The target is a bacterial (2Fe-2S) ferredoxin domain-containing protein.

Target sequence: MDKIKSIEELRKLRETAQSFLKARQGEAKVKIYISMGTVGIAAGARDVLLAILDELQKRNFTDVQIIERGSMGLDIEEPVVAVERDGVKVYYGHVTPEMAREIVASHVINGQIVSDWVIAKE

Starting nanobody binder, numbered sequentially along the chain: EVQLVESGGGLVQAGGSLRLSCAASGRTDSIIVMGWFRQAPGKERTFVARILWKRPFTYYADSVKGRFTISRDNAKNTVYLQMNSLKPEDTAIYYCAAGDHVLLERGYAYWGQGTQVTVSS

Modelled complex:
């Protein structure tokens, strides 16, 4: 819950992850979207993003692009994380850092949607 | 492919309580959200409450917060609306709705036929 308490910690982790992920060229196999607008941040999106970055680093998975954006139109459901792979974009809502780690392990890396947490697909 | 049947409506005095039920049948494995809407005579249908089906996060219209509670029973594929401290302004036809994403009105593809709630003063 309070793993990251400062904007500086998040900035440093983003820089590390950016270096790690940018070591490859071309389009990533998986895209992860996270709502980092005012509502998302108030709901805990920074801790969710850090959990995603940490899990990717621990598993050494680089074939992923992380897209931080404003609202995805699902503000009531924040924090919202979407994963796009295999031609499908799946939205997860009320995501905690622990859920984020499972989404990375199951869906991002292994292609298995965590169906109980899905709030939309496109 | 999903059928919704409401029950539990009726006449109740102001300050009273009523519990609505909505039973879902058919291809219910695609349901992500269920909710309640209501329509007063001569007015547009409005949102009341919704619950996510797998993880029961709830959301309420401001006009019913603290008085109404939405809940579910997974074993019966049923969602409930417990309505307490009823006011004459709550008089309406109440509709159950189900959908495959969480947008309040635009995500609900399946609707019941409605159940009348009348609150007398």
């Amino acid at each position: 819950m309070d793993k990251i308490k400062s904007i500086e910690e998040l900035r440093k982790l983003r820089e590390t992850a950016q270096s790690f992920l940018k070591a490859r060229q071309g389009e990533a196999k998986v895209k992860i979207y996270i709502s980092m607008g005012t509502v998302g941040i108030a709901a805990g999106a920074r801790d969710v993003l850090l959990a995603i970055l940490d899990e990717l680093q621990k598993r050494n998975f680089t074939d992923v692009q992380i897209i931080e954006r404003g609202s995805m139109g699902l503000d009531i459901e924040e924090p919202v994380v979407a994963v796009e792979r295999d031609g499908v974009k799946v939205y997860y809502g009320h995501v905690t850092p622990e859920m984020a780690r499972e989404i990375v392990a199951s869906h991002v890396i292994n292609g298995q949607i965590v169906s109980d947490w899905v709030i939309a697909k496109e | 492919e999903v059928q919704l049947v409401e029950s539990g409506g009726g006449l109740v005095q102001a300050g009273g309580s009523l519990r609505l039920s909505c039973a879902a049948s058919g291809r219910t494995d695609s349901i992500i959200v269920m909710g309640w809407f209501r329509q007063a005579p001569g007015k547009e249908r409005t949102f009341v409450a919704r619950i996510l089906w797998k993880r029961p996060f709830t959301y309420y219209a401001d006009s019913v917060k603290g008085r109404f509670t939405i809940s579910r029973d997974n074993a019966k594929n049923t969602v409930y609306l417990q309505m307490n401290s009823l006011k004459p302004e709550d008089t309406a036809i109440y509709y159950c709705a189900a959908g495959d994403h969480v947008l309040l009105e635009r995500g609900y593809a399946y609707w019941g036929q409605g159940t009348q709630v009348t609150v007398s003063s």

All structures and effects on binding described here come from computational prediction, not measurement.

Adding H101I, L103E and Y108E to the starting binder's CDR3 should make binding much tighter. H101 rests against target A120, whereas I101 lies against target L74, E77 and I119 and forms a backbone-to-backbone hydrogen bond with I119. Binder D100 now reaches target A120 and the K121 backbone, and binder L52 meets I119, while V102 leaves E77 and I119. Neither new glutamate holds a steady contact. A hydrophobic residue settling against the target strand could explain the gain, though the changes are not separated. All three carry forward as the running best.

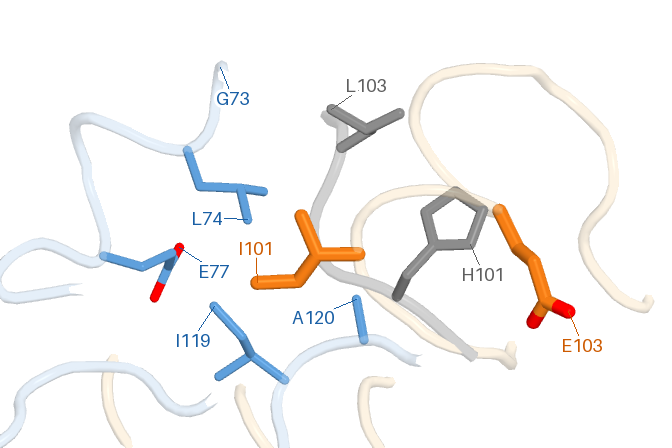
H101I and L103E near target L74, E77, I119 and A120, with old side chains gray, new ones orange and target residues blue. Each close-up shows one of several predicted models, with close polar atoms joined by dashes; the discussion ignores those that don't recur across predictions.

When F57Y and Y59R are applied in CDR2, contact with the target should weaken. Position 57 still sits against target H94, and position 59 against target I76. A charged arginine may suit I76 less well than an aromatic ring does, but the contacts do not show which change is responsible. The running best stands.

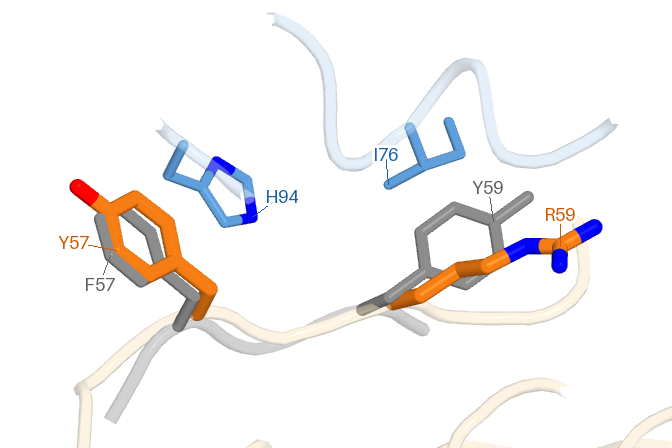
F57Y and Y59R with target I76 and H94.

Model output for I32L, F57Y and I101S: severely impaired binding to the target. In CDR1, L32 keeps target V118 but loses I119, and Y57 stays on target H94. S101 only grazes I119, giving up isoleucine's packing and backbone hydrogen bond, and binder D100 lets go of target A120 and K121. Serine is probably too small and polar for this site, although I32L may share the blame. None is kept.

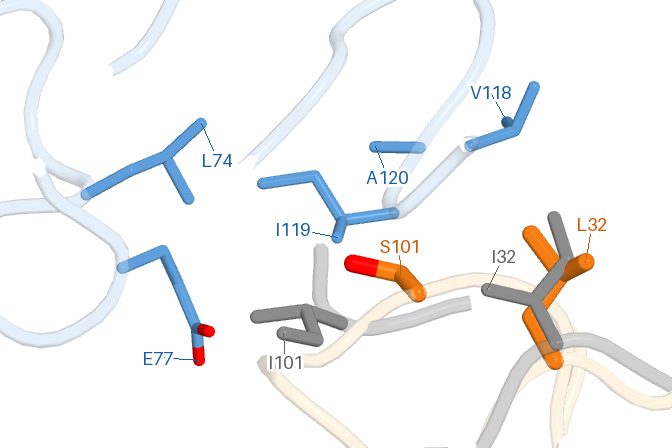
I101S and I32L with target L74, E77, V118, I119 and A120.

Once K54N and I101H are made, the predicted interaction with the target is undermined. N54 in CDR2 touches target D116 as the lysine does. The restored histidine returns to target A120, abandoning L74, E77 and I119, and binder D100 loses its hydrogen bond to the target K121 backbone. This partly undoes the CDR3 arrangement of the first design, a likely reason for the decline. Both changes are dropped.

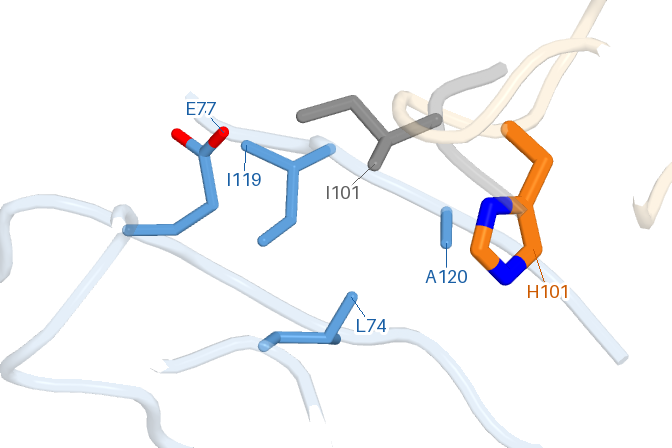
I101H with target L74, E77, I119 and A120.

Adding F57L and I101T should make binding much weaker. L57 remains against target H94. T101 shifts to target A120, and binder V102 takes over the packing on E77 and I119 along with the backbone hydrogen bond. Binder L52, R55 and D100 lose their packing on target I119, M99 and A120, respectively. Threonine is branched like isoleucine but shorter and polar, and seems unable to hold the loop in the same place. The running best is unchanged.

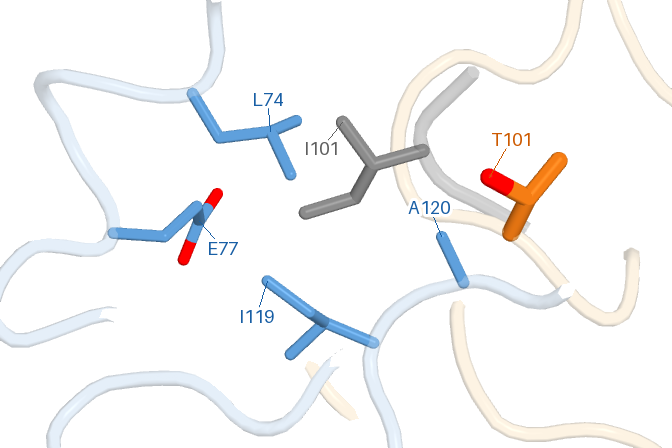
I101T with target L74, E77, I119 and A120.

When Y59W and E105V are applied, contact with the target should weaken sharply. W59 lies on target I76 just as the tyrosine does. E105 in CDR3 only brushes target G73, and V105 has no lasting contact. Such small differences do not explain so large a drop, and the pair is discarded.

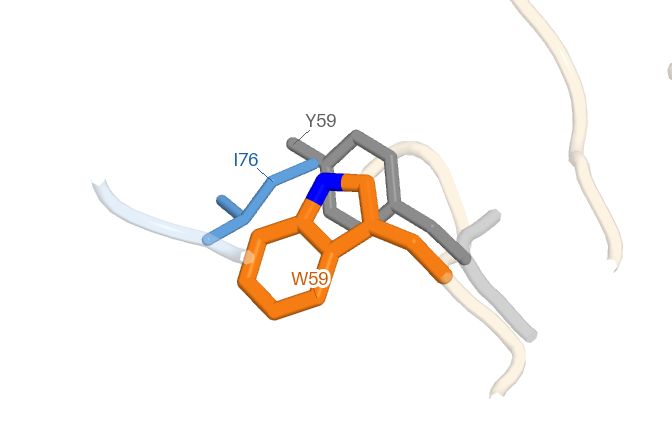
Y59W with target I76.

Model output for I101F: greatly impaired binding to the target. F101 retains isoleucine's contacts with target L74, E77 and I119, including the backbone hydrogen bond, and binder R106 even gains a salt bridge with target E122. The contacts therefore do not account for the loss, but this lone change shows that hydrophobicity is not enough at 101. A broad, rigid ring may fit less well than a branched aliphatic chain. I101 stays.

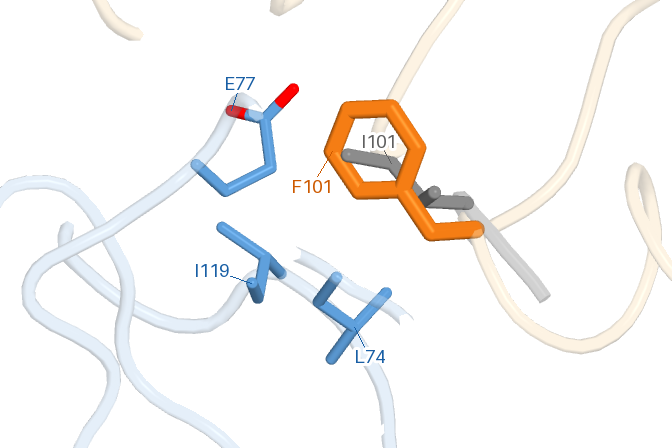
I101F with target L74, E77 and I119.

Once V102L is made, the predicted interaction with the target is strengthened. This CDR3 valine makes only glancing contact with target L74 and A120. The longer leucine settles against both and reaches target Y91, apparently covering a hydrophobic patch that valine leaves open. The salt bridge between binder R106 and target E122 also appears, though I101F shows that it does not guarantee a gain. V102L joins the running best.

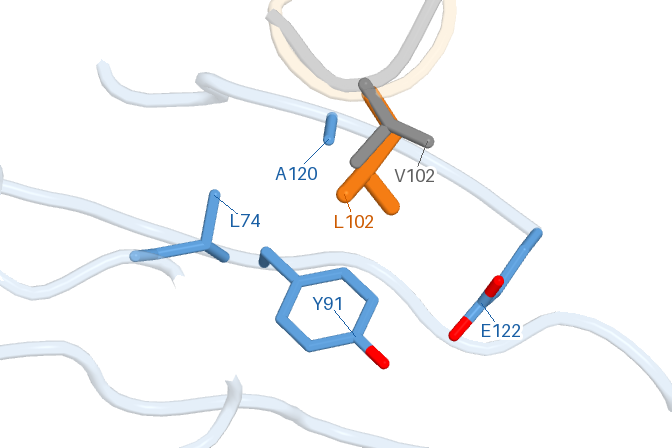
V102L with target L74, Y91, A120 and E122.

Adding K54Y, R55Q and D100T should make binding far weaker. In the running best, K54 forms a salt bridge with target D116, R55 hydrogen-bonds to the backbone of target G93 and H94 while leaning on W117, and D100 touches target A120 and bonds to the K121 backbone. The new design cannot be placed reliably on the target. Disturbing polar anchors in both CDR2 and CDR3 may be too much, but no single change can be blamed. All are rejected.

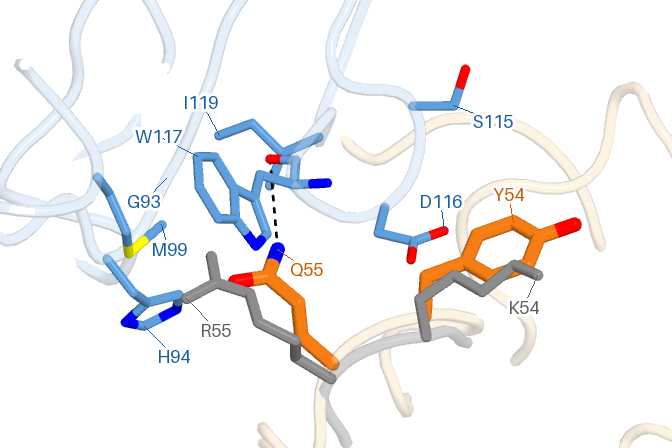
R55Q and K54Y with target G93, H94, D116 and W117.

When R50K and K54S are applied in CDR2, contact with the target should weaken greatly. R50's salt bridge with target E77 dwindles to a marginal contact with lysine, and S54 touches target D116 without a salt bridge. Binder Y59 gains hydrogen bonds to target E77 and H94, but these do not compensate. The lost charge pairs are the likely cause, and lysine seems to lack the reach or geometry of arginine at 50. The running best holds.

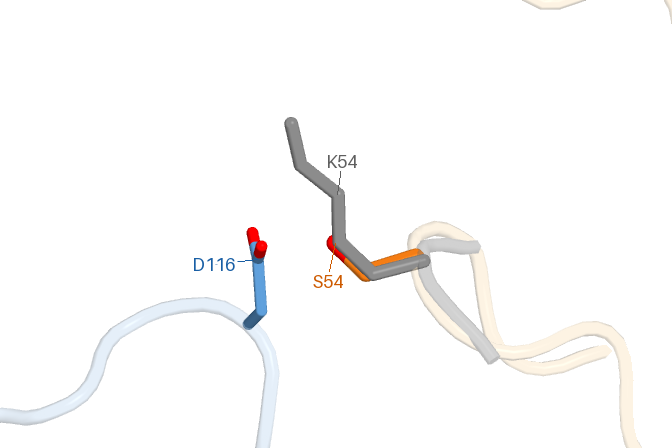
K54S with target D116.

Model output for K54N and I101H, now alongside L102: heavily impaired binding to the target. N54 loses the salt bridge with target D116 and scarcely reaches it. This time H101 occupies isoleucine's site, against target L74, E77 and I119, keeping the backbone hydrogen bond and adding a hydrogen bond to E77. The lost salt bridge, a poorly fitting ring at 101, or both could outweigh that extra bond. Neither change is retained.

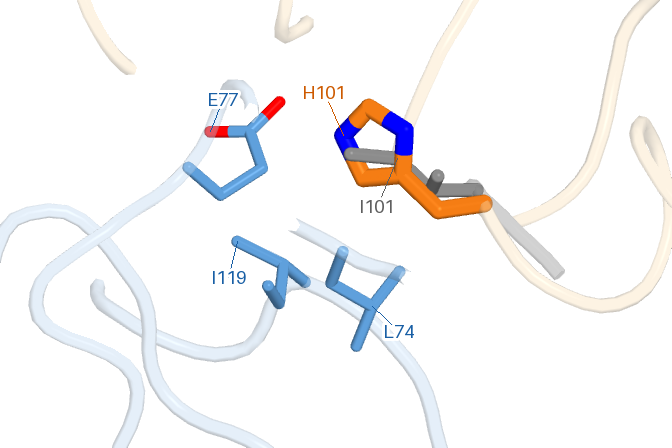
I101H with target L74, E77 and I119.

Once I32V is made, the predicted interaction with the target is preserved about as in the running best. Valine contacts target V118 and I119 just as isoleucine does, suggesting that this CDR1 position can spare a methyl group. With no clear advantage for valine, I32 remains.

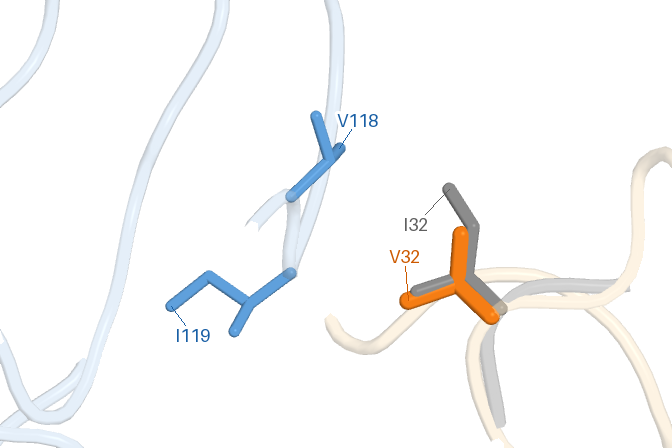
I32V with target V118 and I119.

Adding F57P and L102I should make binding weaker. P57 still meets target H94. I102 keeps target Y91 and A120 but loses L74, as does its binder neighbor I101. Branching closer to the backbone may leave L74 less well covered, while proline could also constrain CDR2. Both are set aside.

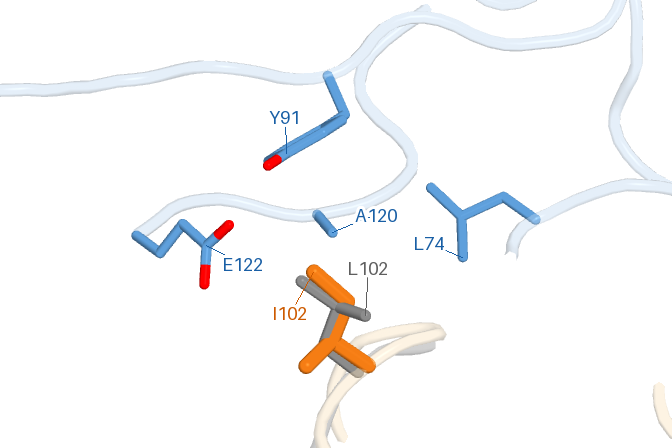
L102I with target L74, Y91, A120 and E122.

When R50N and R55F are applied, contact with the target should weaken drastically. These changes remove the arginine that pairs with target E77 and the one that bonds to the backbone of target G93 and H94. No reliable bound structure emerges. Asparagine is short and neutral, and a phenyl ring cannot donate hydrogen bonds, so either could contribute. Both arginines stay.

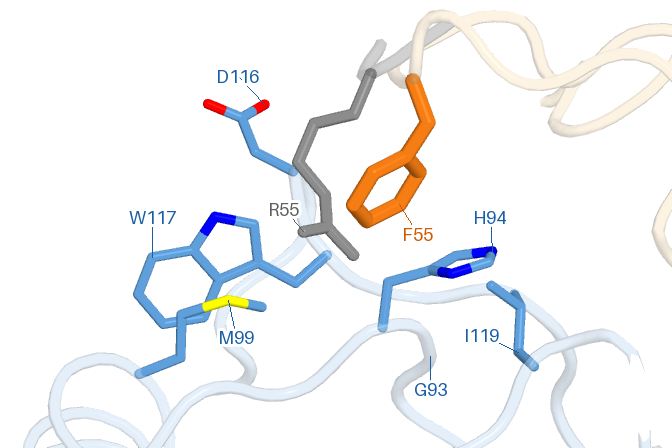
R55F with target G93, H94 and W117.

Model output for L52F and D100R: severely impaired binding to the target. In the running best, L52 in CDR2 rests on target I119, and D100 sits by target A120 and the K121 backbone. With the replacements, the binding position is too uncertain to assign contacts. Phenylalanine may crowd I119, and arginine brings bulk and reversed charge near a target lysine, but these explanations are tentative. Neither change carries forward.

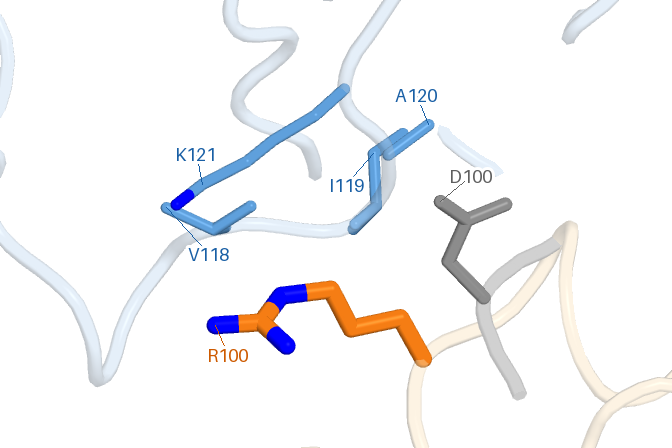
D100R with target V118, I119, A120 and K121.

Once F57Y and L102F are made, the predicted interaction with the target is strengthened. Y57 keeps the contact with target H94, and F102 lies against target L74, Y91 and A120, as leucine does. The gain comes despite binder K54 losing its salt bridge with target D116. A larger ring may cover the patch beside Y91 more fully. F57Y has also appeared in two losing designs, so L102F is the more tempting explanation, but neither is tested alone. Both enter the running best.

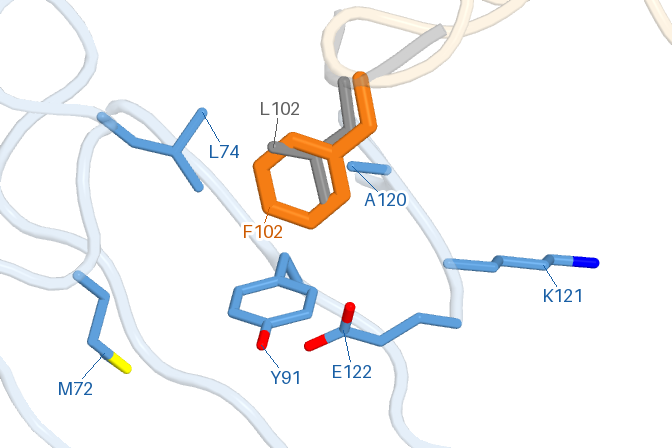
L102F with target L74, Y91 and A120.

Adding R55L should make binding weaker. Leucine preserves the packing on target W117 but cannot make arginine's hydrogen bonds to the backbone of target G93 and H94. The salt bridge between binder K54 and target D116 returns without rescuing the design. Since this is the only change, it suggests that arginine's polar tip matters beyond the packing of its stem. R55 is kept.

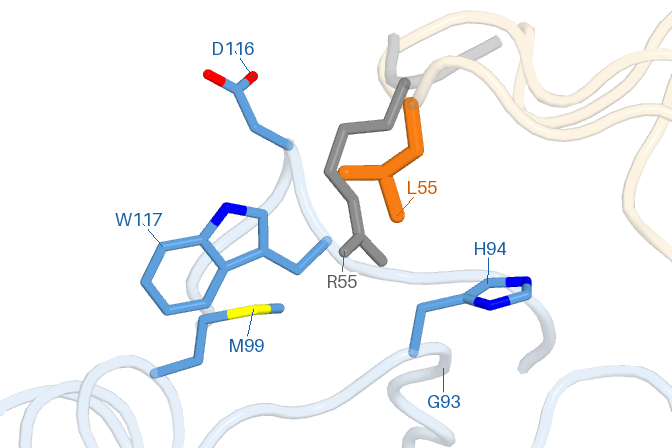
R55L with target G93, H94 and W117.

When K54N and I101H are applied alongside Y57 and F102, contact with the target should weaken sharply. N54 touches target D116, and here there is no salt bridge to lose. H101 retains target L74 and the backbone hydrogen bond with I119, but trades packing on E77 and I119 for I76. That points toward histidine's fit as the problem, although the two changes are never separated. The running best stands.

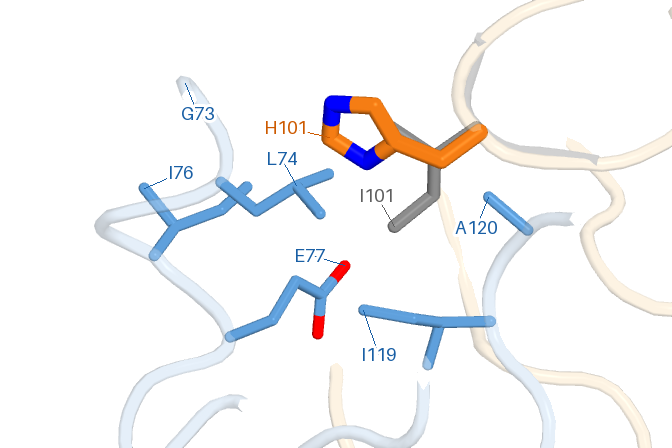
I101H with target L74, I76, E77 and I119.

The best design overall carries F57Y, H101I, V102F, L103E and Y108E. It is predicted to bind far better than the starting nanobody, with a confidently modelled interface.

Final sequence: EVQLVESGGGLVQAGGSLRLSCAASGRTDSIIVMGWFRQAPGKERTFVARILWKRPYTYYADSVKGRFTISRDNAKNTVYLQMNSLKPEDTAIYYCAAGDIFELERGEAYWGQGTQVTVSS

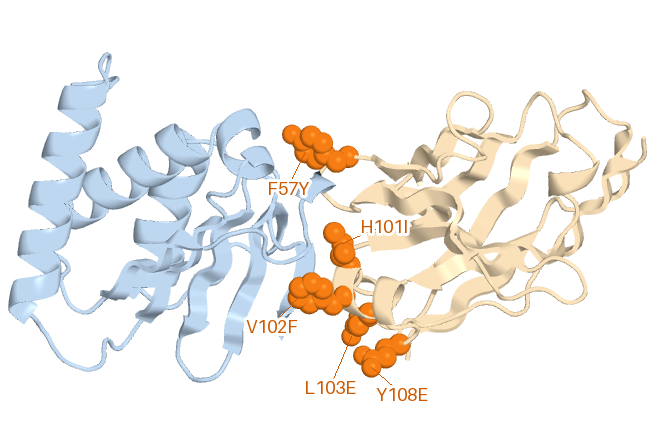
The whole final complex, with the target pale blue, the binder pale orange and side chains that differ from the start as orange spheres.

The predictions favor a binder whose CDR3 lays hydrophobic side chains against target L74, Y91, I119 and A120. Binder position 101 does best with isoleucine, its backbone bonded to target I119. Phenylalanine there does much worse, and every design that introduces serine, threonine or histidine at 101 also loses. Position 102 favors a larger hydrophobic residue: leucine beats valine, and phenylalanine appears in the best design. Binder I32 and L52 add to the packing on the target's V118–I119 stretch, with valine tolerated at 32.

Around this core, the predictions favor keeping binder R50 paired with target E77, R55 bonded to the target G93 and H94 backbone, and D100 bonded to the target K121 backbone. R55 has the most direct evidence, since the others change only in combination. The best design also keeps tyrosines at 57 and 59 against target H94 and I76, K54 beside target D116, and R106 paired with target E122. Avoid removing the polar anchors, putting a ring or a small polar residue at 101, or giving up core packing for a peripheral salt bridge or hydrogen bond, since designs that gain such bonds can still be predicted to bind worse.